Editing a nanobody against a bacterial DUF7831 domain-containing protein

Target, DUF7831 domain-containing protein: MFLQQGLMVIKQKMIYRQDLQQNPDKIYLFGDNEERRGLGGQAIQMRGEPNAVGVRTKRRPRLKESDFWTDETFDSNCRLIEEDLAPVRQHLAAGGTVIMPEDGIGTGLAQLAERAPKTYVYLQEAFASLI

Starting nanobody, numbered sequentially along the chain: EVQLVESGGGLVQPGGSLRLSCAASRFTFDDDEMYWVRQAPGKGLEWVSEINLEGDKTKYPDSVKGRFTISRDNAKNTLYLQMNSLRPEDTAVYYCAAGYDDEKMFLRLLREDYRGQGTLVTVSS

Predicted complex (target, then binder):
């Protein structure tokens, strides 16, 4: 039996909620927080749909200093990222398609490059490993 | 329950400017963030801006960064969006929202039959 490798990670410039509803067999990624709450940023376009997967990049949805990740919790940050990517990797291994925002994850509201540069590098490497 | 009313939309040429206002009546906020979102004709909701309670932390998607500025006047319970260098793709109905994700925000923003009128911005030559 031959397994076809379904490596299709596609970056999409603008993602609307109806895209998720019209493509239920595709997984759509967005930047999320440990509370899994809030409609700021990409979340208003995707949260709540069964095929949306939030990849955590911050502690809480708000913009107080304590709501952001820093590298003081690098190991925990990376573990949470891997937890969120596990179903994504499984979907890809089964031949599925994954859609990512072209603007990236962790680059906007989470400010990872500025606030948690080691975590940011880890996240970029993790996304690169999906291809 | 907070009532939010958007205003300031209109017809403007590309490259023009508009200032949107969002007036709140009878305010007891459960949360300290406020947002602008928009819906272009035939499209879903798109996040446009976010501001914290103090007004000193703001965020924008790349599509509007450098052109749009969110601000708030807490004494007047008013949120603003200054839109400069407008483009045809900014054509949309604009809505404001308060608080972070919960059932209250979901009902007011994501449910079309509960959503207010918003304010229409048309950018056309």
């Amino acid at each position: 039996m031959f397994l076809q490798q379904g490596l299709m990670v596609i970056k999409q410039k603008m993602i609307y909620r109806q895209d998720l509803q019209q493509n239920p067999d595709k997984i759509y990624l967005f930047g999320d927080n440990e509370e899994r709450r809030g409609l700021g940023g990409q979340a208003i376009q995707m949260r709540g749909e069964p095929n949306a997967v939030g990849v955590r990049t911050k502690r809480r949805p708000r913009l107080k200093e304590s709501d952001f990740w820093t590298d003081e919790t690098f190991d925990s940050n990376c573990r949470l990222i891997e937890e969120d990517l596990a179903p994504v990797r499984q979907h890809l291994a089964a031949g599925g398609t994954v859609i990512m925002p072209e603007d990236g994850i962790g680059t906007g509201l989470a400010q990872l490059a500025e606030r948690a540069p080691k975590t940011y590098v880890y996240l970029q490497e993790a996304f690169a490993s999906l291809i | 329950e907070v009532q939010l009313v958007e205003s300031g939309g209109g017809l403007v040429q590309p490259g023009g400017s508009l200032r949107l206002s969002c007036a709140a009546s009878r305010f007891t906020f459960d949360d300290d963030e406020m947002y602008w979102v928009r819906q272009a004709p035939g499209k879903g909701l798109e996040w446009v801006s976010e501001i914290n309670l103090e007004g000193d932390k703001t965020k924008y998607p790349d599509s509007v960064k450098g052109r749009f500025t969110i601000s708030r006047d807490n004494a007047k319970n008013t949120l603003y969006l200054q839109m400069n260098s407008l483009r045809p793709e900014d054509t949309a109905v604009y809505y404001c929202a308060a608080g972070y994700d919960d059932e209250k925000m979901f009902l007011r923003l994501l449910r079309e039959d509960y959503r207010g009128q918003g304010t229409l911005v048309t950018v056309s030559s």

All structures and binding changes described here were predicted by computation, not observed in experiments.

1. The edit E33→W put a bulky ring into the binder's CDR1, where glutamate had rested against target R62. The variant was predicted to bind far less strongly than the starting design, which remained the reference, the best design so far. No reliable binding pose emerged. Tryptophan may have been too large for the space beside the arginine.

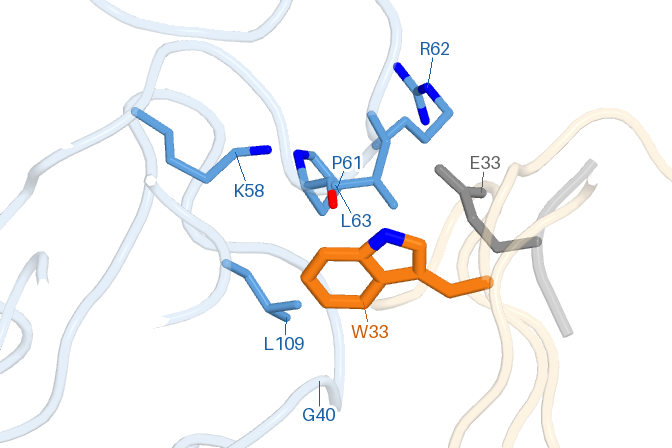
E33→W near target P61, R62 and L63, with the old side chain gray, the new one orange and target residues blue. In every panel, a dashed line is a polar contact in that particular model; the text goes by what most predictions agree on, which may be fewer bonds.

2. In CDR2, K57→T shortened a lysine that lay against target L63, formed a salt bridge with target E65 and sat near the like charge of target R115. With this edit, the modelled binder appeared to bind much less tightly, and the reference stood. The complex could not be placed with confidence. Possibly the small, polar threonine was a poor partner for the leucine.

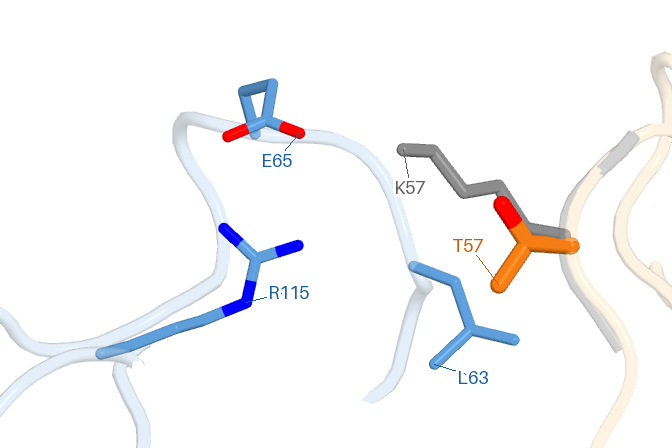
K57→T with target L63, E65 and R115.

3. D101→Y replaced a CDR3 aspartate that had no consistent contact with the target. The prediction was a probable impairment, so the edit was dropped. The variant's pose was uncertain, and the contacts did not explain the loss.

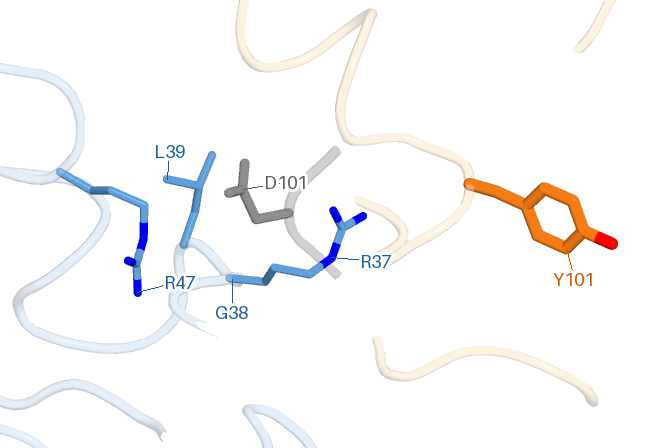
D101→Y, laid onto the reference's pose, near target R37, G38, L39 and R47.

4. Y35→T exchanged a CDR1 tyrosine, which lay against target G40, for a much smaller residue. Applied to the reference, it strongly disfavored predicted binding and was not kept. No dependable pose was found. Glycine leaves the backbone exposed to a flat ring, and threonine probably could not fill the same space.

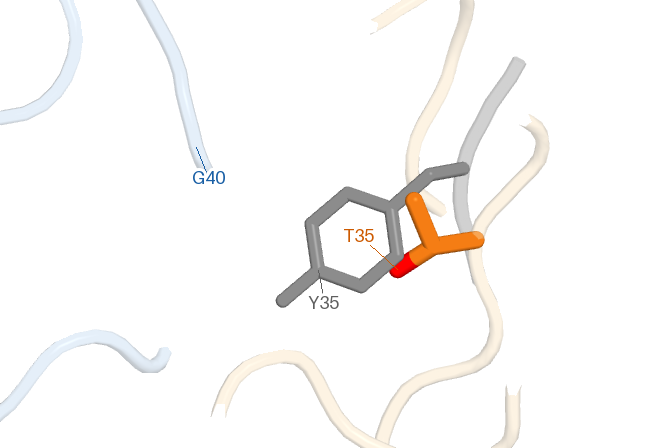
Y35→T beside target G40.

5. This step combined N52→I in CDR2 with D102→E in CDR3. The asparagine had grazed target L63, and the aspartate had leaned on target R37. Computed binding worsened sharply, and neither edit was retained. The pose was unresolved, and the cost of losing a polar amide could not be separated from that of lengthening the acid.

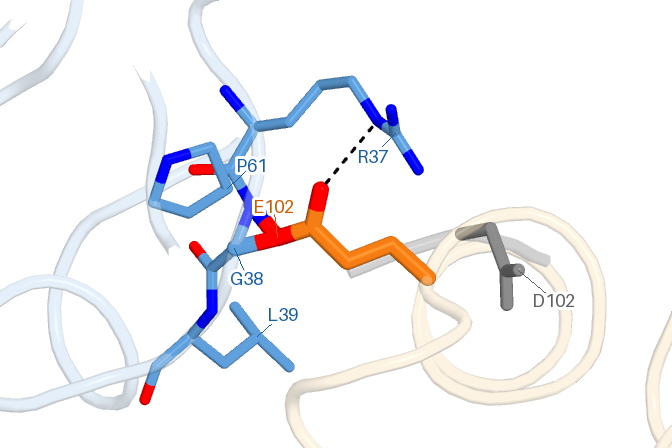
D102→E with target R37, G38, L39 and P61.

6. E33→S in CDR1 came with Y100→D in CDR3. The glutamate had pressed on target R62, while the tyrosine had only brushed target R37 and R62. This variant was predicted to bind far more weakly than the reference and was set aside. It had no trustworthy pose. Both edits trimmed side chains near the same arginine, and either or both could have been responsible.

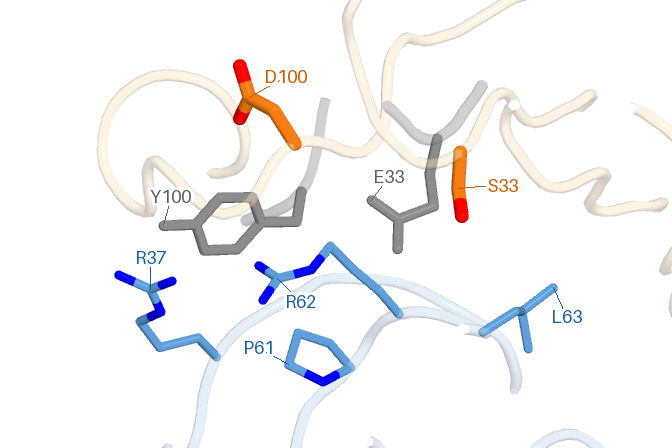
E33→S and Y100→D among target R37, P61, R62 and L63.

7. K59→G removed a CDR2 side chain that had contacted target L63, L109 and Q111. With glycine there, the binder was predicted to bind more tightly, and it became the reference. G59 only skimmed target L109, but contacts appeared elsewhere: binder E33 met target L63, binder E50 met target L109, and binder D62 made a backbone hydrogen bond to target D103. The long, charged lysine had probably kept its neighbors from settling onto the leucines.

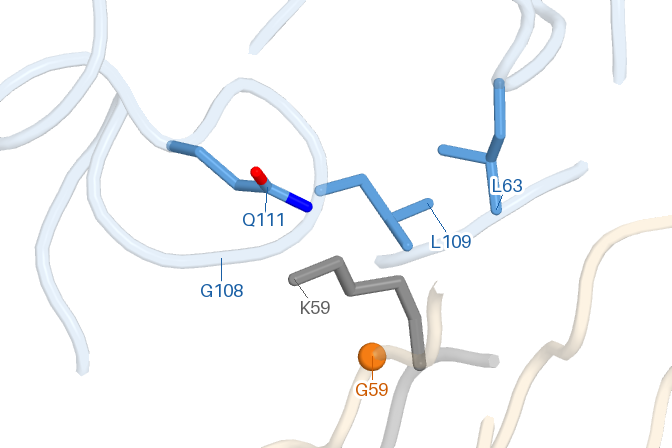
K59→G with target L63, G108, L109 and Q111.

8. I51→F in CDR2 was paired with Y100→I in CDR3. The old residues had made only glancing contact, with target L63 and R62 respectively. The computed result was a probable large impairment, leaving the reference unchanged. No clear pose emerged, and such light contacts hardly explained the loss. Either edit might have disturbed the shape of the binder's own loops.

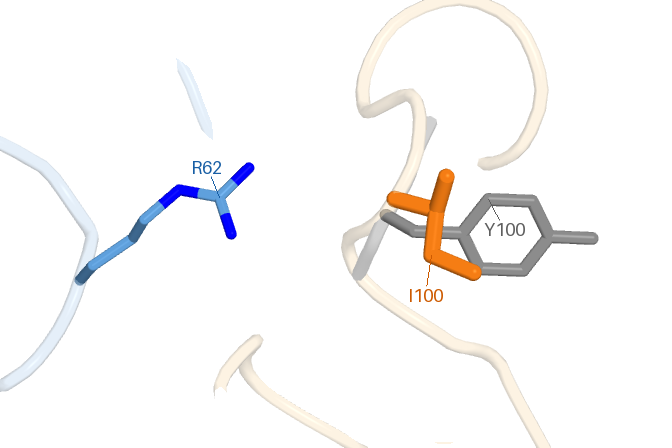
Y100→I beside target R62.

9. E33→S was made alone, at a CDR1 glutamate that now lay against target R62 and L63 and hydrogen-bonded to the L63 backbone. Applied to the reference, it was roughly neutral for predicted binding and was not adopted. Serine made only faint contact with those residues, suggesting that glutamate's contacts had brought little net benefit. This cast suspicion on Y100→D in step 6, although that variant had also lacked G59.

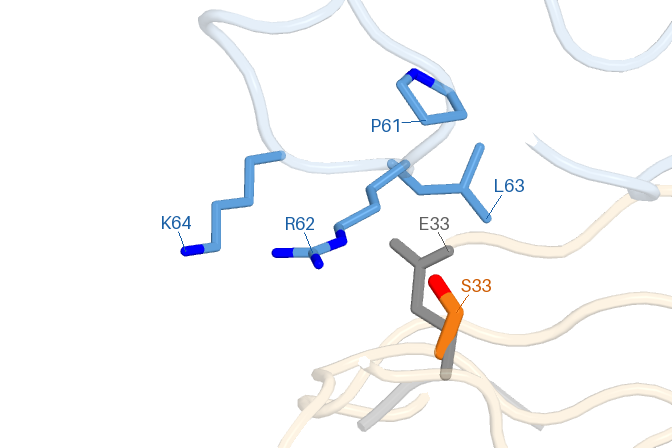
E33→S with target P61, R62, L63 and K64.

10. E33→D shortened the same glutamate by one carbon, retaining the negative charge beside target R62 and L63. Predicted binding improved, and D33 joined G59 in the reference. Aspartate preserved the contact with target R62 and the hydrogen bond to the L63 backbone, while binder D32 now also reached R62. The shorter acid may have let CDR1 sit closer to this target loop.

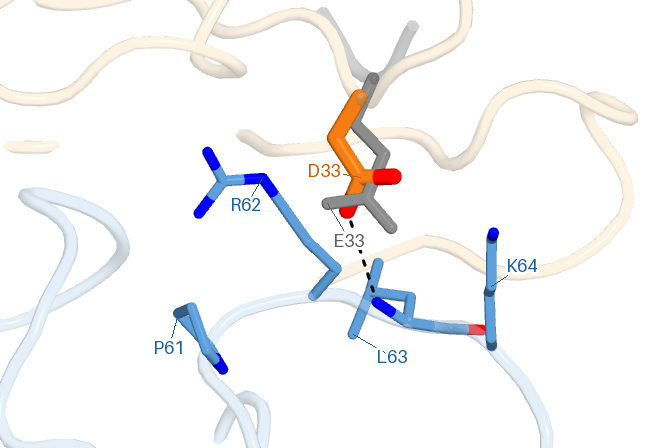
E33→D with target P61, R62, L63 and K64.

11. D33→Y and G59→W introduced aromatic rings into CDR1 and CDR2. The aspartate had engaged target R62 and the L63 backbone, and the glycine had lightly touched target L109. The variant was computed to bind far less strongly than the reference, so both edits were discarded. Its pose was uncertain. Crowding was plausible at either site, but this step could not apportion the loss.

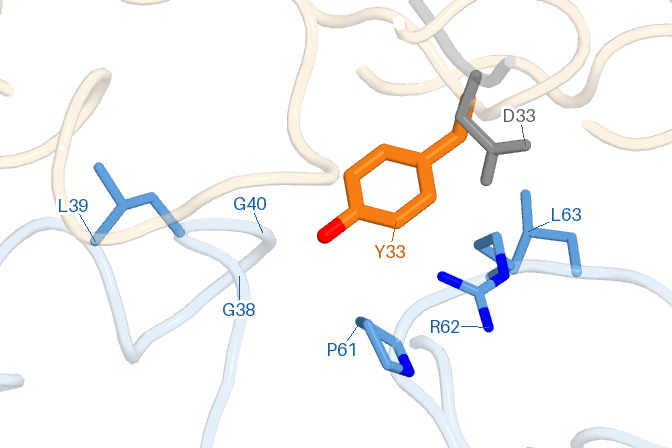
D33→Y near target L39, G40, P61, R62 and L63.

12. L110→W enlarged a CDR3 leucine that had rested on target R17. With tryptophan, the modelled binder appeared to bind less tightly, so leucine stayed. The ring still met target R17 and also reached target L39. The added contact did not account for the decline, though accommodating the larger side chain may have carried a cost.

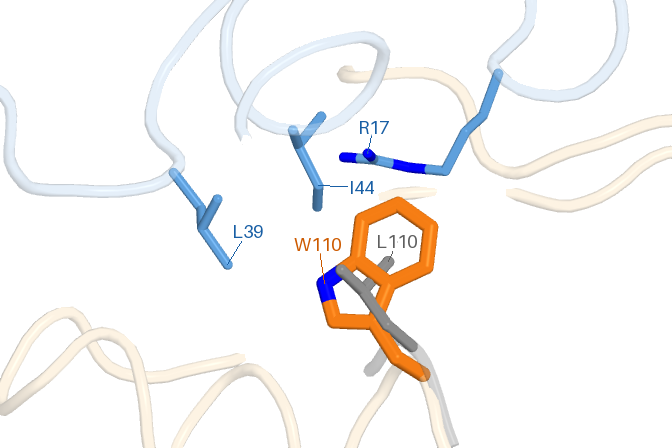
L110→W with target R17, L39 and I44.

13. Y35→F in CDR1 accompanied K57→V in CDR2. The tyrosine had lain on target G40. The lysine had contacted target L63 and F68 and formed a salt bridge with target E65, close to the positive target R115. The prediction was a probable improvement, and both edits entered the reference. F35 just grazed target L39, and V57 kept contact with target L63. Binder N52 gained a hydrogen bond to the L63 backbone, and binder L110 settled against L39. Neither edit could be credited alone, but the salt bridge was evidently dispensable here. Valine, shaped like threonine but nonpolar, may have suited the leucine while removing repulsion from R115, and phenylalanine preserved the ring lost in step 4.

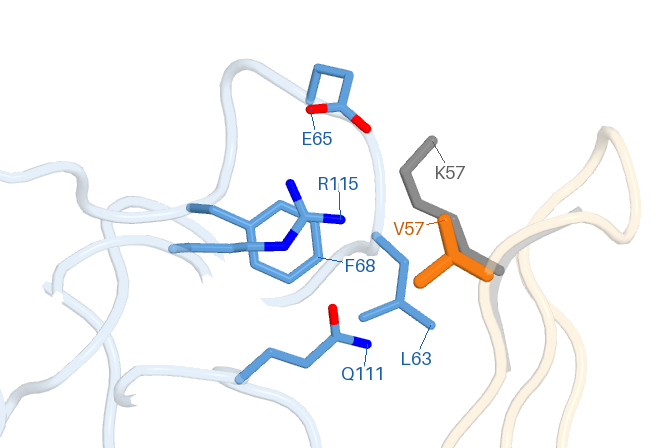
K57→V with target L63, E65, F68, Q111 and R115.

14. D33→W replaced the CDR1 aspartate, which sat against target R62 and L63 and hydrogen-bonded to the latter's backbone. Applied to the reference, the edit heavily disfavored predicted binding and was rejected. As in step 1, no reliable pose emerged. Since serine had been tolerated here, excess bulk seemed a likelier cause than the loss of charge alone.

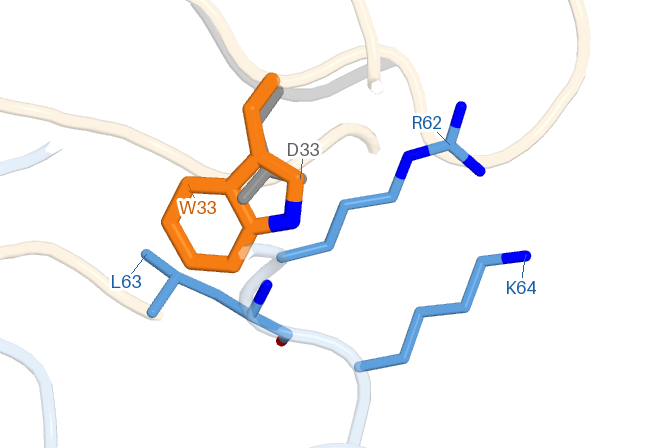
D33→W, laid onto the reference's pose, near target R62, L63 and K64.

15. F106→L swapped a CDR3 ring that had only brushed target L39 for a smaller, branched side chain. Predicted binding held about level, and the reference kept F106. The leucine made fuller contact with L39, but apparently either hydrophobic residue served about equally well.

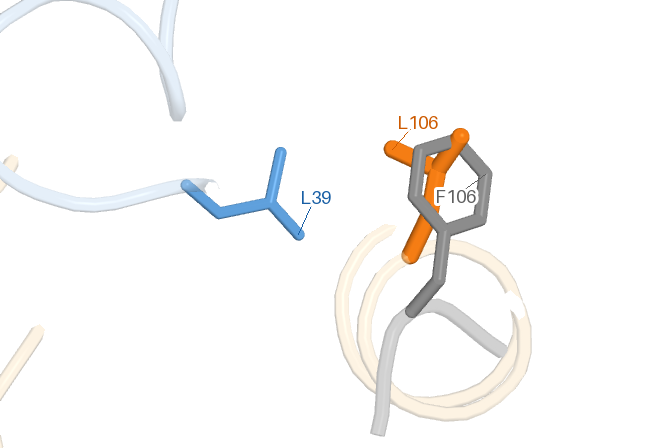
F106→L beside target L39.

The best design overall was the reference from step 13, carrying E33→D, Y35→F, K57→V and K59→G. It was predicted to bind far better than the starting nanobody.

Final sequence: EVQLVESGGGLVQPGGSLRLSCAASRFTFDDDDMFWVRQAPGKGLEWVSEINLEGDVTGYPDSVKGRFTISRDNAKNTLYLQMNSLRPEDTAVYYCAAGYDDEKMFLRLLREDYRGQGTLVTVSS

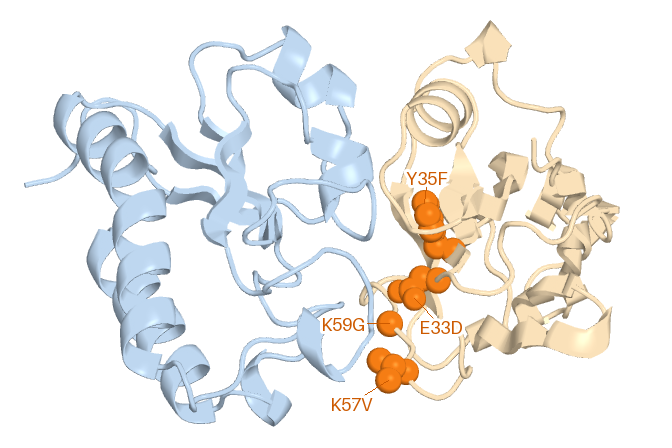
The whole final complex, with the target pale blue, the binder pale orange and the side chains that differ from the start as orange spheres.

Against this target, the predictions favored a close fit around the loop bearing R62 and L63. A short acid did best at binder position 33, where aspartate touched both residues and hydrogen-bonded to the L63 backbone. Binder D32 formed a salt bridge with target R62, binder Y100 lay against that arginine, and binder N52 offered its polar amide to the L63 backbone.

Around target L63 and L109, the predictions favored compact, uncharged residues in place of the binder's lysines. Glycine did well at 59, and so did valine at 57 when paired with phenylalanine at 35. Binder E50 spanned both target leucines. In CDR3, binder L109 and L110 supplied hydrophobic contact with target I44 and L39 respectively, and position 106 accepted either phenylalanine or leucine.

The framework also carried much of the modelled interface, although no edit tested it. Binder K43, L45 and E46 met target Y16, I44 and M14 respectively. Binder W47 covered target G41 and L109 and made a backbone hydrogen bond to target Q45, while binder D62 made one to target D103 despite their like charges.

The predictions disfavored tryptophan at binder positions 33 and 110, threonine at 35 and 57, and tyrosine at 101. Paired edits that replaced I51, N52, Y100 or D102, or put rings at both 33 and 59, also fared poorly, though their separate effects remained unresolved. Overall, the predictions favored side chains that seemed to let neighboring residues reach the target, even when the edited residue itself touched less.